# Fitting a minibinder to a DUF937 domain

This site on a DUF937 domain-containing protein poses a mixed chemical problem: its helices expose greasy side chains beside charged and polar groups. A binder has to cover the former without stranding the latter away from water.

Target sequence: MGLFDELAGVVENAIKSHPGGLGGVMNDALTHLGGIDGVVKTLNEAGLGAKVNSWLGEGPNTPITADEIKNALAPEHLQQIASKLGVPPNLVAEVLAQHLPSAVSGSAKR

Starting minibinder, 74 residues long: SKEELRLARRIIKAMEEFAKENFGLGKDALKNLVMNEDSTKEFVEKKLGMKGDPMFRSVFSFVMYIIKKMLKNQ

Predicted complex (target, then binder):
């Protein structure tokens, strides 16, 4: 078995072990952060309140980057989430940056 | 998902090609991919035609993470 065949096996098994695949990481990460309310609180405390307000209000959502997510979360907390999910911390940050504005905006109608 | 599995296979095969063309496929191939991560990413995304694709970013990052873990276990 070649080195790249071994890599492929490990990667494939890890992807298969996550319900909803790597795209499902956002929902799991959100749960560990305390849901929408927890994330909103965390981002407000990190000084990103203007972005959160744009998501909760009317009009277009201001985007957030993975770097901003990484800076807003405690490094040990992001690492704990990543370790529990079996994914890198950067993937958690990327998925959150991608989906969080829509998730927060959607929840605001409740 | 099946799409993520297919993409992972395509990424790994492109990484193997990049390593073969630039460093060789010896025991250091994965180490060289990690040490040249930006060049590897650029080659792979161009090869697959997926520049700027969010799924590519997620799956590529995951593959690199697994490589880094494998190197730590040497």
């Amino acid at each position: 078995m070649g080195l790249f065949d071994e890599l492929a096996g490990v990667v494939e098994n890890a992807i298969k072990s996550h319900p909803g695949g790597l795209g499902g990481v956002m929902n799991d990460a959100l749960t560990h952060l305390g849901g929408i309310d927890g994330v909103v609180k965390t981002l407000n405390e990190a000084g990103l309140g203007a972005k959160v307000n744009s998501w909760l209000g009317e009009g277009p959502n201001t985007p957030i980057t993975a770097d901003e997510i990484k800076n807003a979360l405690a490094p040990e907390h992001l690492q704990q989430i990543a370790s529990k999910l079996g994914v890198p911390p950067n993937l958690v940050a990327e998925v959150l940056a991608q989906h969080l504005p829509s998730a927060v905006s959607g929840s605001a109608k409740r | 998902s099946k799409e993520e599995l297919r993409l992972a296979r395509r990424i790994i095969k492109a990484m193997e090609e990049f390593a073969k063309e630039n460093f060789g496929l010896g025991k250091d191939a994965l180490k060289n991919l990690v040490m040249n991560e930006d060049s590897t990413k650029e080659f792979v995304e161009k090869k697959l035609g997926m520049k700027g694709d969010p799924m590519f970013r997620s799956v590529f990052s995951f593959v690199m993470y697994i490589i880094k873990k494998m190197l730590k276990n040497q």

Every structure here is predicted, and every binding outcome is computed from those structures rather than measured. Each candidate adds substitutions to the best design so far, and only an improvement is carried forward. Numbered "positions" always belong to the binder.

## The helix 4 face

Will A to V at position 29, R to G at position 57 and Y to K at position 65 let the binder engage the target more strongly? The original residues meet target F4, E94 (through a salt bridge) and the V87–P88 pair, respectively.

No, binding is predicted to weaken. The candidate cannot be placed reliably, so its contacts are unknown. Glycine cannot keep the salt bridge and may also loosen the helix.

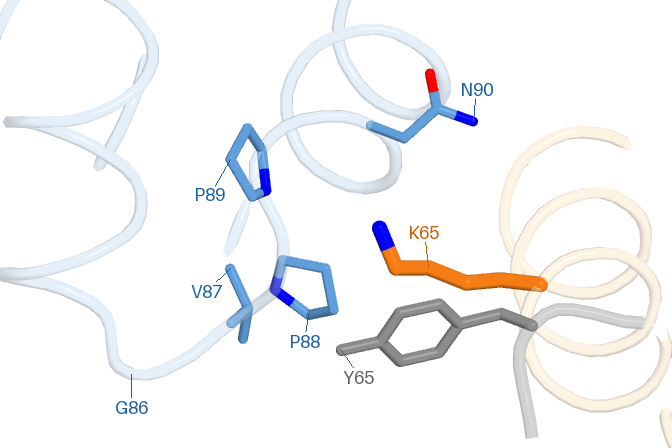
Y to K at position 65 near target V87 and P88, with the old side chain gray, the new one orange and target residues blue. Dashes in these pictures mark polar contacts in a single prediction; some don't hold up in repeat predictions, and the text doesn't count them.

Would P to K at position 54, S to A at position 61 and F to Y at position 62 hurt how this binder sticks? Binder P54 grazes target Q98, binder S61 has no lasting partner, and binder F62 nestles among target A14, I15, L22 and V87.

Yes, they are predicted to hurt, and no dependable binding arrangement emerges. One possibility is that tyrosine's hydroxyl is costly to bury in that nonpolar patch.

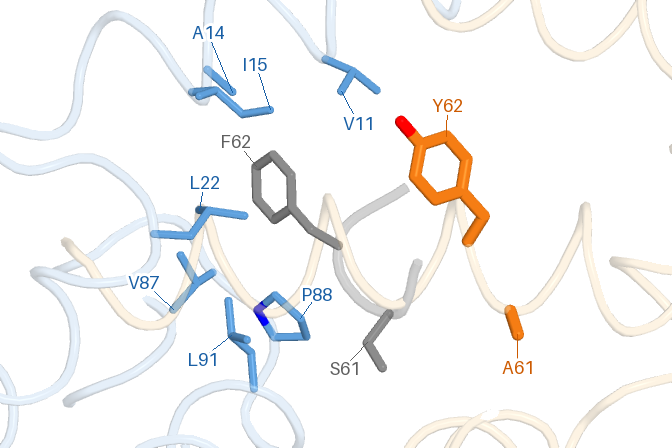
F to Y at position 62 and S to A at position 61, overlaid on the earlier design's pose near target I15, L22 and V87.

Are A to S at position 8, S to I at position 58 and F to I at position 62 harmful or helpful to the complex? Binder A8 skims target V11 and I15, binder S58 skims target L22 and Q98, and binder F62 fills the patch just described.

Neither; the prediction is roughly neutral. Binder S8 stays marginal, while binder I58 gains target L22 and V95. Binder I62 meets target L22 and L91 but gives up A14, I15 and V87. The gain and loss may cancel.

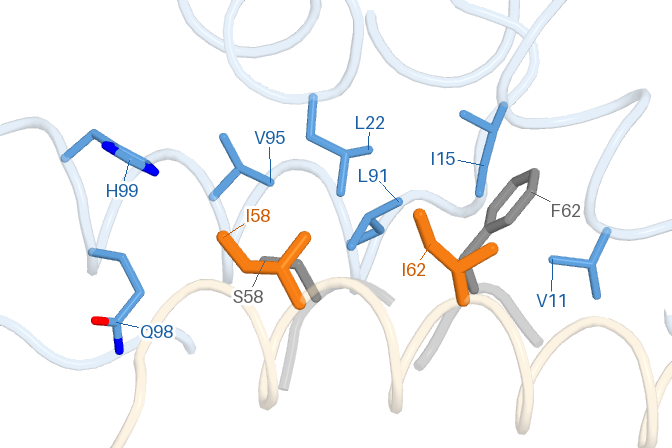
F to I at position 62 and S to I at position 58, near target L22, L91 and V95.

## Helix 1 and its neighbours

Suppose L to I at position 5, M to K at position 15 and E to P at position 16 are present. Binder L5 lies against target E12, I15 and K16, while target F4 meets binder E16 and, faintly, binder M15. Would the binder become poorer?

Yes, a poorer one is predicted, with no trustworthy placement on the target. Proline lacks the backbone NH that a helix uses for hydrogen bonding, so it may distort helix 1.

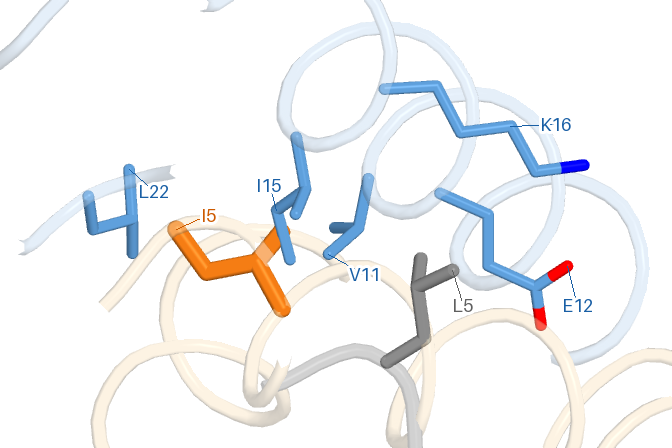
L to I at position 5, overlaid on the earlier design's pose near target E12, I15 and K16.

Will E to F at position 4, E to Y at position 16 and L to Y at position 30 strengthen engagement? Binder E4 hydrogen-bonds to the backbone of target L22 and G23. Binder E16 and L30 both touch target F4, and the leucine also reaches target L3.

No, weaker engagement is expected. The modelled complex is too uncertain to read, though phenylalanine's side chain cannot make the glutamate's hydrogen bonds.

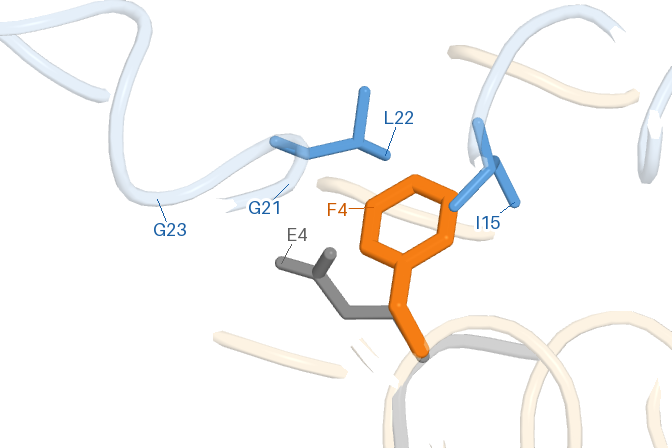
E to F at position 4, overlaid on the earlier design's pose near target G21, L22 and G23.

Would L to I at position 5, E to K at position 16 and S to M at position 61 hurt binding? The leucine rests on target E12, I15 and K16, the glutamate rests on target F4, and the serine makes no steady contact.

No, they should actually help, according to the prediction, and this becomes the best design so far. Binder I5 and K16 keep the old partners, while binder M61 reaches target N90, L91 and E94. That added coverage is the likeliest reason, although its effect is not isolated.

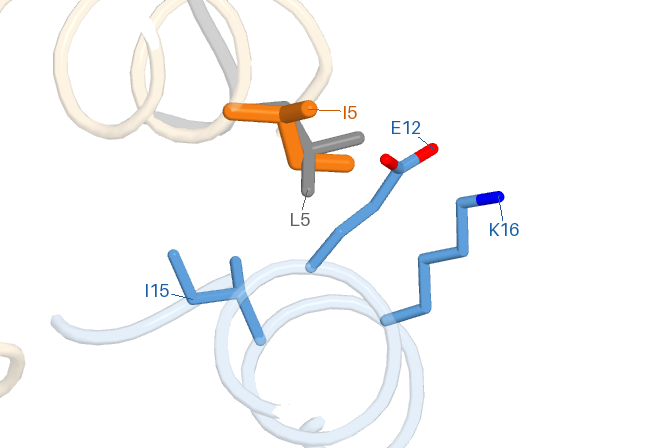
L to I at position 5, beside target E12, I15 and K16.

## Around target V11

Are A to N at position 8, V to I at position 63 and Y to H at position 65 harmful or helpful? Binder A8 brushes target V11 and I15, binder V63 sits on target V11, and binder Y65 covers target V87 and P88.

Neither; computed binding is about the same, so the candidate is set aside. Binder N8 hydrogen-bonds to the backbone of target A8 and joins binder I63 on target V11. However, binder H65 keeps only target P88, and binder I5 and I12 lose some packing, perhaps offsetting the gains.

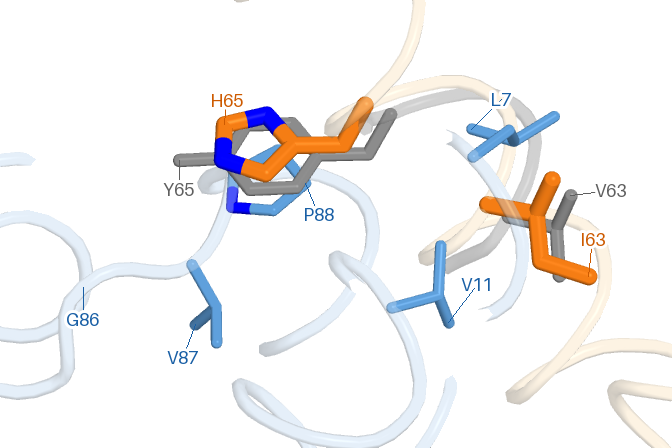
Y to H at position 65 and V to I at position 63, near target V11, V87 and P88.

Suppose the binder carries I to E at position 5, M to S at position 61 and V to M at position 63. The outgoing residues touch, in turn, target E12, I15 and K16; N90, L91 and E94; and V11. Would it be a poorer binder?

Yes, it is predicted to be poorer. Binder M63 keeps target V11, but binder S61 scarcely reaches target L91, and binder E5 loses target E12. Lost coverage and repulsion between glutamates are both plausible causes.

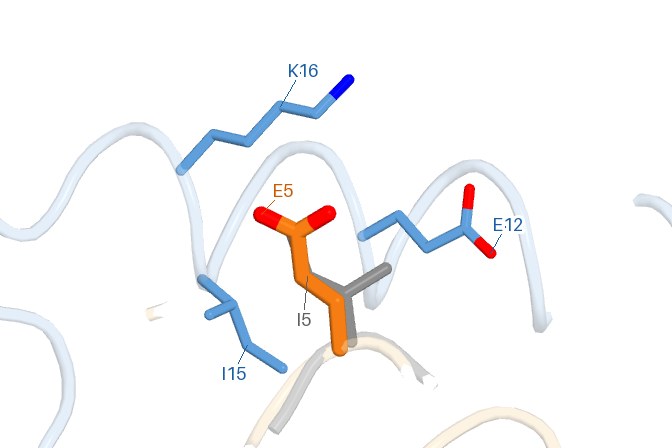
I to E at position 5, beside target E12, I15 and K16.

Will E to Y at position 4, A to L at position 8 and M to S at position 70 give a stronger hold? Binder E4 bonds to the backbone of target L22, binder A8 lightly touches target V11 and I15, and binder M70 lies on target E6 and L7.

No, the predicted hold is weaker, and the binder's placement is uncertain. Lost hydrogen bonding, crowding by leucine or serine's short reach could each contribute.

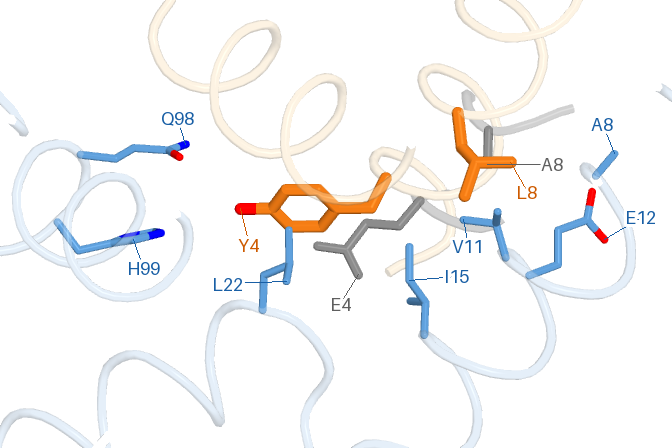
E to Y at position 4 and A to L at position 8, near target V11, I15 and L22.

## Target V95 and the patch around target F4

Would S to I at position 58, Y to H at position 65 and K to R at position 68 hurt how the binder sticks? Binder S58 now hydrogen-bonds to target Q98, binder Y65 covers target V87 and P88, and binder K68 has no regular partner.

No, they are predicted to help greatly, making this the best design so far. Binder I58 fits against target L22, L91, V95 and Q98, while contacts at the other substituted positions are unchanged. Burying a branched hydrocarbon here probably outweighs the lost hydrogen bond. The same isoleucine appears in an earlier neutral candidate, where losing binder F62 may mask its benefit.

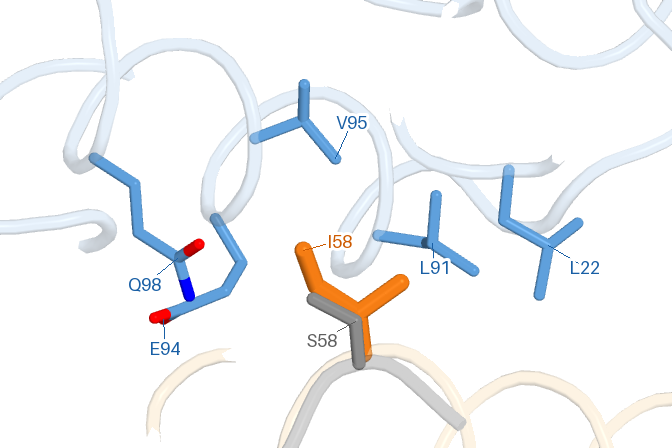
S to I at position 58, among target L22, L91, V95 and Q98.

Are L to Y at position 30 and R to K at position 57 harmful or helpful to the complex? Binder L30 contacts target L3 and F4, and binder R57 leans on target E94 in a salt bridge.

Helpful, by prediction, and both enter the best design so far. Binder Y30 hydrogen-bonds to the backbone of target L3 and lies against L3 and L7, while binder K57 keeps the salt bridge. Binder L25 also gains target F4, and binder M70 gains target V10. The new bond and packing may explain the improvement, though this tyrosine does not rescue the earlier candidate that also alters positions 4 and 16.

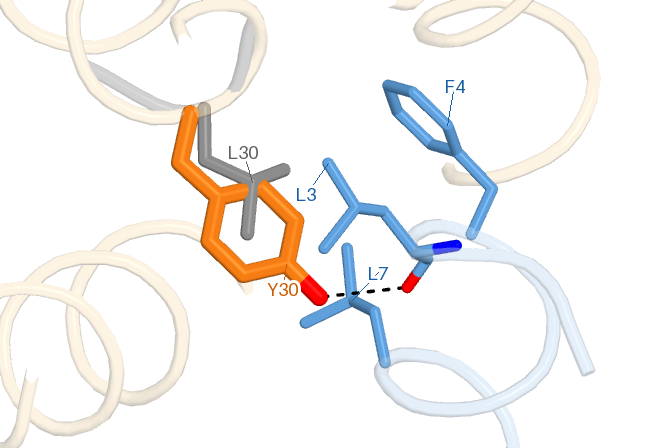
L to Y at position 30, beside target L3, F4 and L7.

Suppose I to M at position 12, G to K at position 26 and I to E at position 58 are introduced. Binder I12 spans target F4, L7, A8 and V11, binder G26 grazes target L3, and binder I58 covers target L22, L91, V95 and Q98. Would binding be poorer?

Yes, far poorer in the prediction. Binder E58 retains only target L91 and V95, binder M12 and A29 lose target F4, and binder K26 stays peripheral. Pressing a charge against nonpolar side chains is probably the main cost.

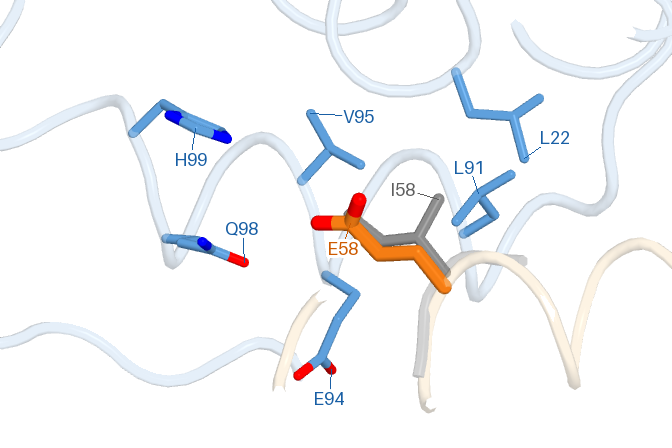
I to E at position 58, among target L22, L91, E94 and V95.

## The edge by target L91 and E94

Will I to H at position 5, Y to F at position 30 and M to H at position 61 tighten binding? Binder I5 touches target E12, I15 and K16, binder Y30 bonds to target L3, and binder M61 lies across target L91 and E94.

No, predicted binding is much weaker. Binder H5 keeps the same neighbours, but binder F30 packs without the hydrogen bond, and binder H61 loses target L91. Either loss could matter, as could histidine's greater polarity.

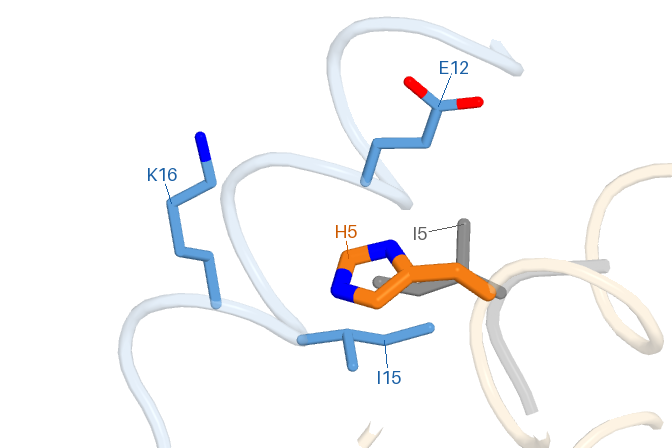
I to H at position 5, beside target E12, I15 and K16.

Would P to D at position 54 and M to Q at position 61 hurt the interaction? The backbone of binder P54 hydrogen-bonds to target Q98, and binder M61 covers target L91 and E94.

Yes, they are expected to hurt. Binder D54 keeps the bond and adds packing, while binder Q61 touches target N90 and bonds to the backbone of target L91. That polar contact may be a poor trade for methionine's nonpolar cover, though the aspartate could also be responsible.

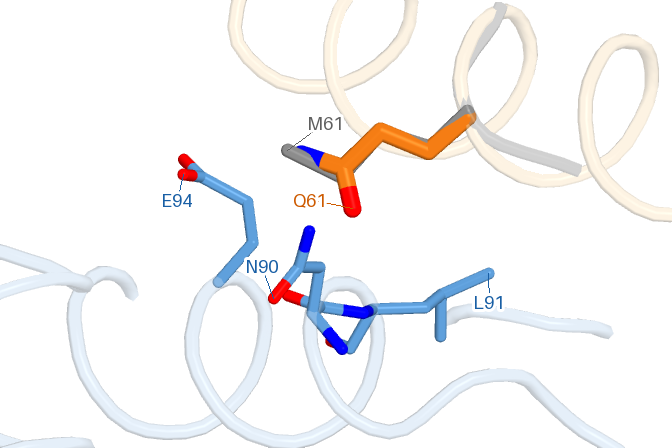
M to Q at position 61, beside target N90, L91 and E94.

## From target F4 to L22

Are K to E at position 16, L to I at position 33 and V to I at position 59 harmful or helpful? Binder K16 and L33 both meet target F4, and binder V59 only skims target L22.

Harmful, as modelled. The replacements keep those partners, and binder A19 even gains target F4, so the contacts do not explain the decline.

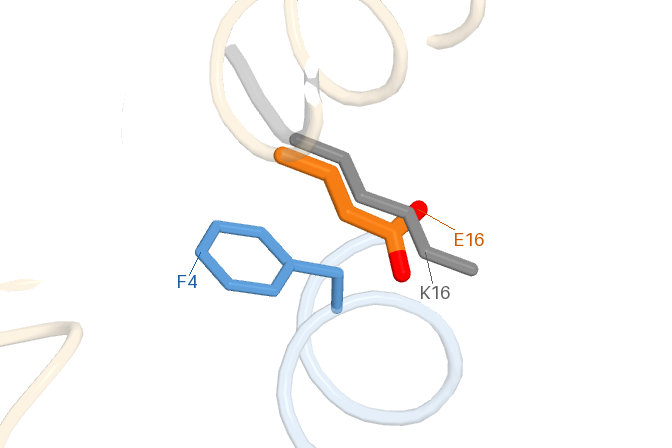
K to E at position 16, beside target F4.

Suppose E to L at position 4 and F to L at position 62 are present. Binder E4 bonds to the backbone of target L22 and G23, and binder F62 spans target A14, I15, L22, V87 and L91. Would this make a poorer binder?

Yes, a far poorer one is predicted. Binder L4 touches target I15 and L22 without hydrogen bonds, and binder L62 reaches only target I15 and L91. Being greasy seems insufficient to replace either a polar anchor or a broad ring.

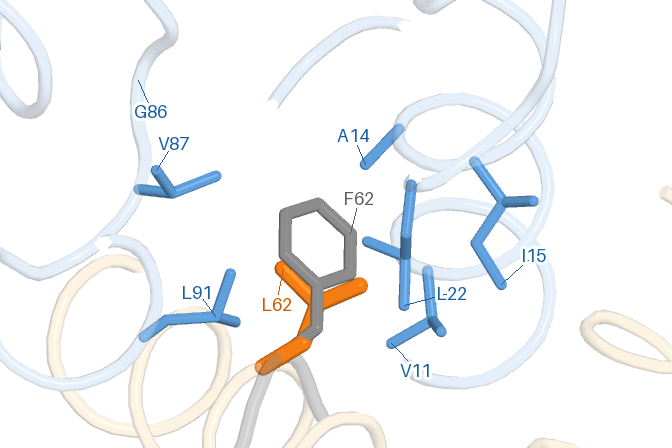
F to L at position 62, among target A14, I15, L22, V87 and L91.

Will L to F at position 25, K to R at position 27 and I to L at position 67 let the binder engage more strongly? Binder loop residues L25 and K27 rest on target F4 and brush target L3, respectively, while binder I67 meets target L7.

No, less strongly, by prediction. Binder L67 keeps its partner, but neither new loop residue holds a steady contact. Binder A29 loses target F4, and binder Y30 shifts from target L7 to F4, suggesting that the altered loop disturbs nearby packing.

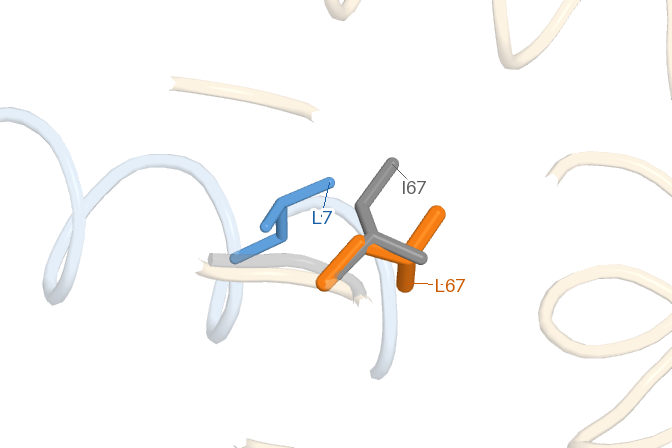
I to L at position 67, beside target L7.

## The whole interface

The overall best design is the candidate that introduces binder Y30 and K57 together. It inherits I5, K16, I58, M61, H65 and R68, has a confidently modelled interface, and is predicted to bind far better than the starting design.

Final sequence: SKEEIRLARRIIKAMKEFAKENFGLGKDAYKNLVMNEDSTKEFVEKKLGMKGDPMFKIVFMFVMHIIRKMLKNQ

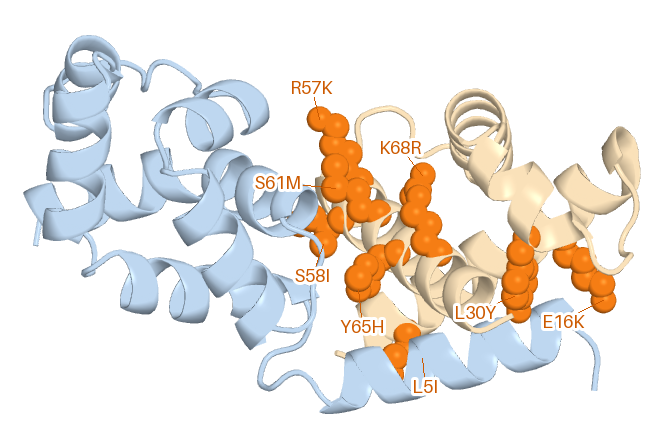
The final complex, with the target pale blue, the binder pale orange and side chains that differ from the start as orange spheres.

Because the substitutions come in groups, preferences at single positions remain inferences. The predictions favor a nonpolar core on binder helix 4: branched I58, aromatic F62 and long, flexible M61, together covering target I15, L22, V87, L91 and V95. Binder I12, L25, L33, V63, I66, I67 and M70 extend that cover over target F4, L7, V10 and V11.

At the margins, the predictions favor side chains that hydrogen-bond to the target backbone, namely glutamate at position 4 and tyrosine at position 30, plus a positive charge at position 57 facing target E94. They argue against an acid at position 58, small or polar residues at position 61, replacing phenylalanine at position 62, hydrophobic residues at position 4, and new prolines or glycines within the helices.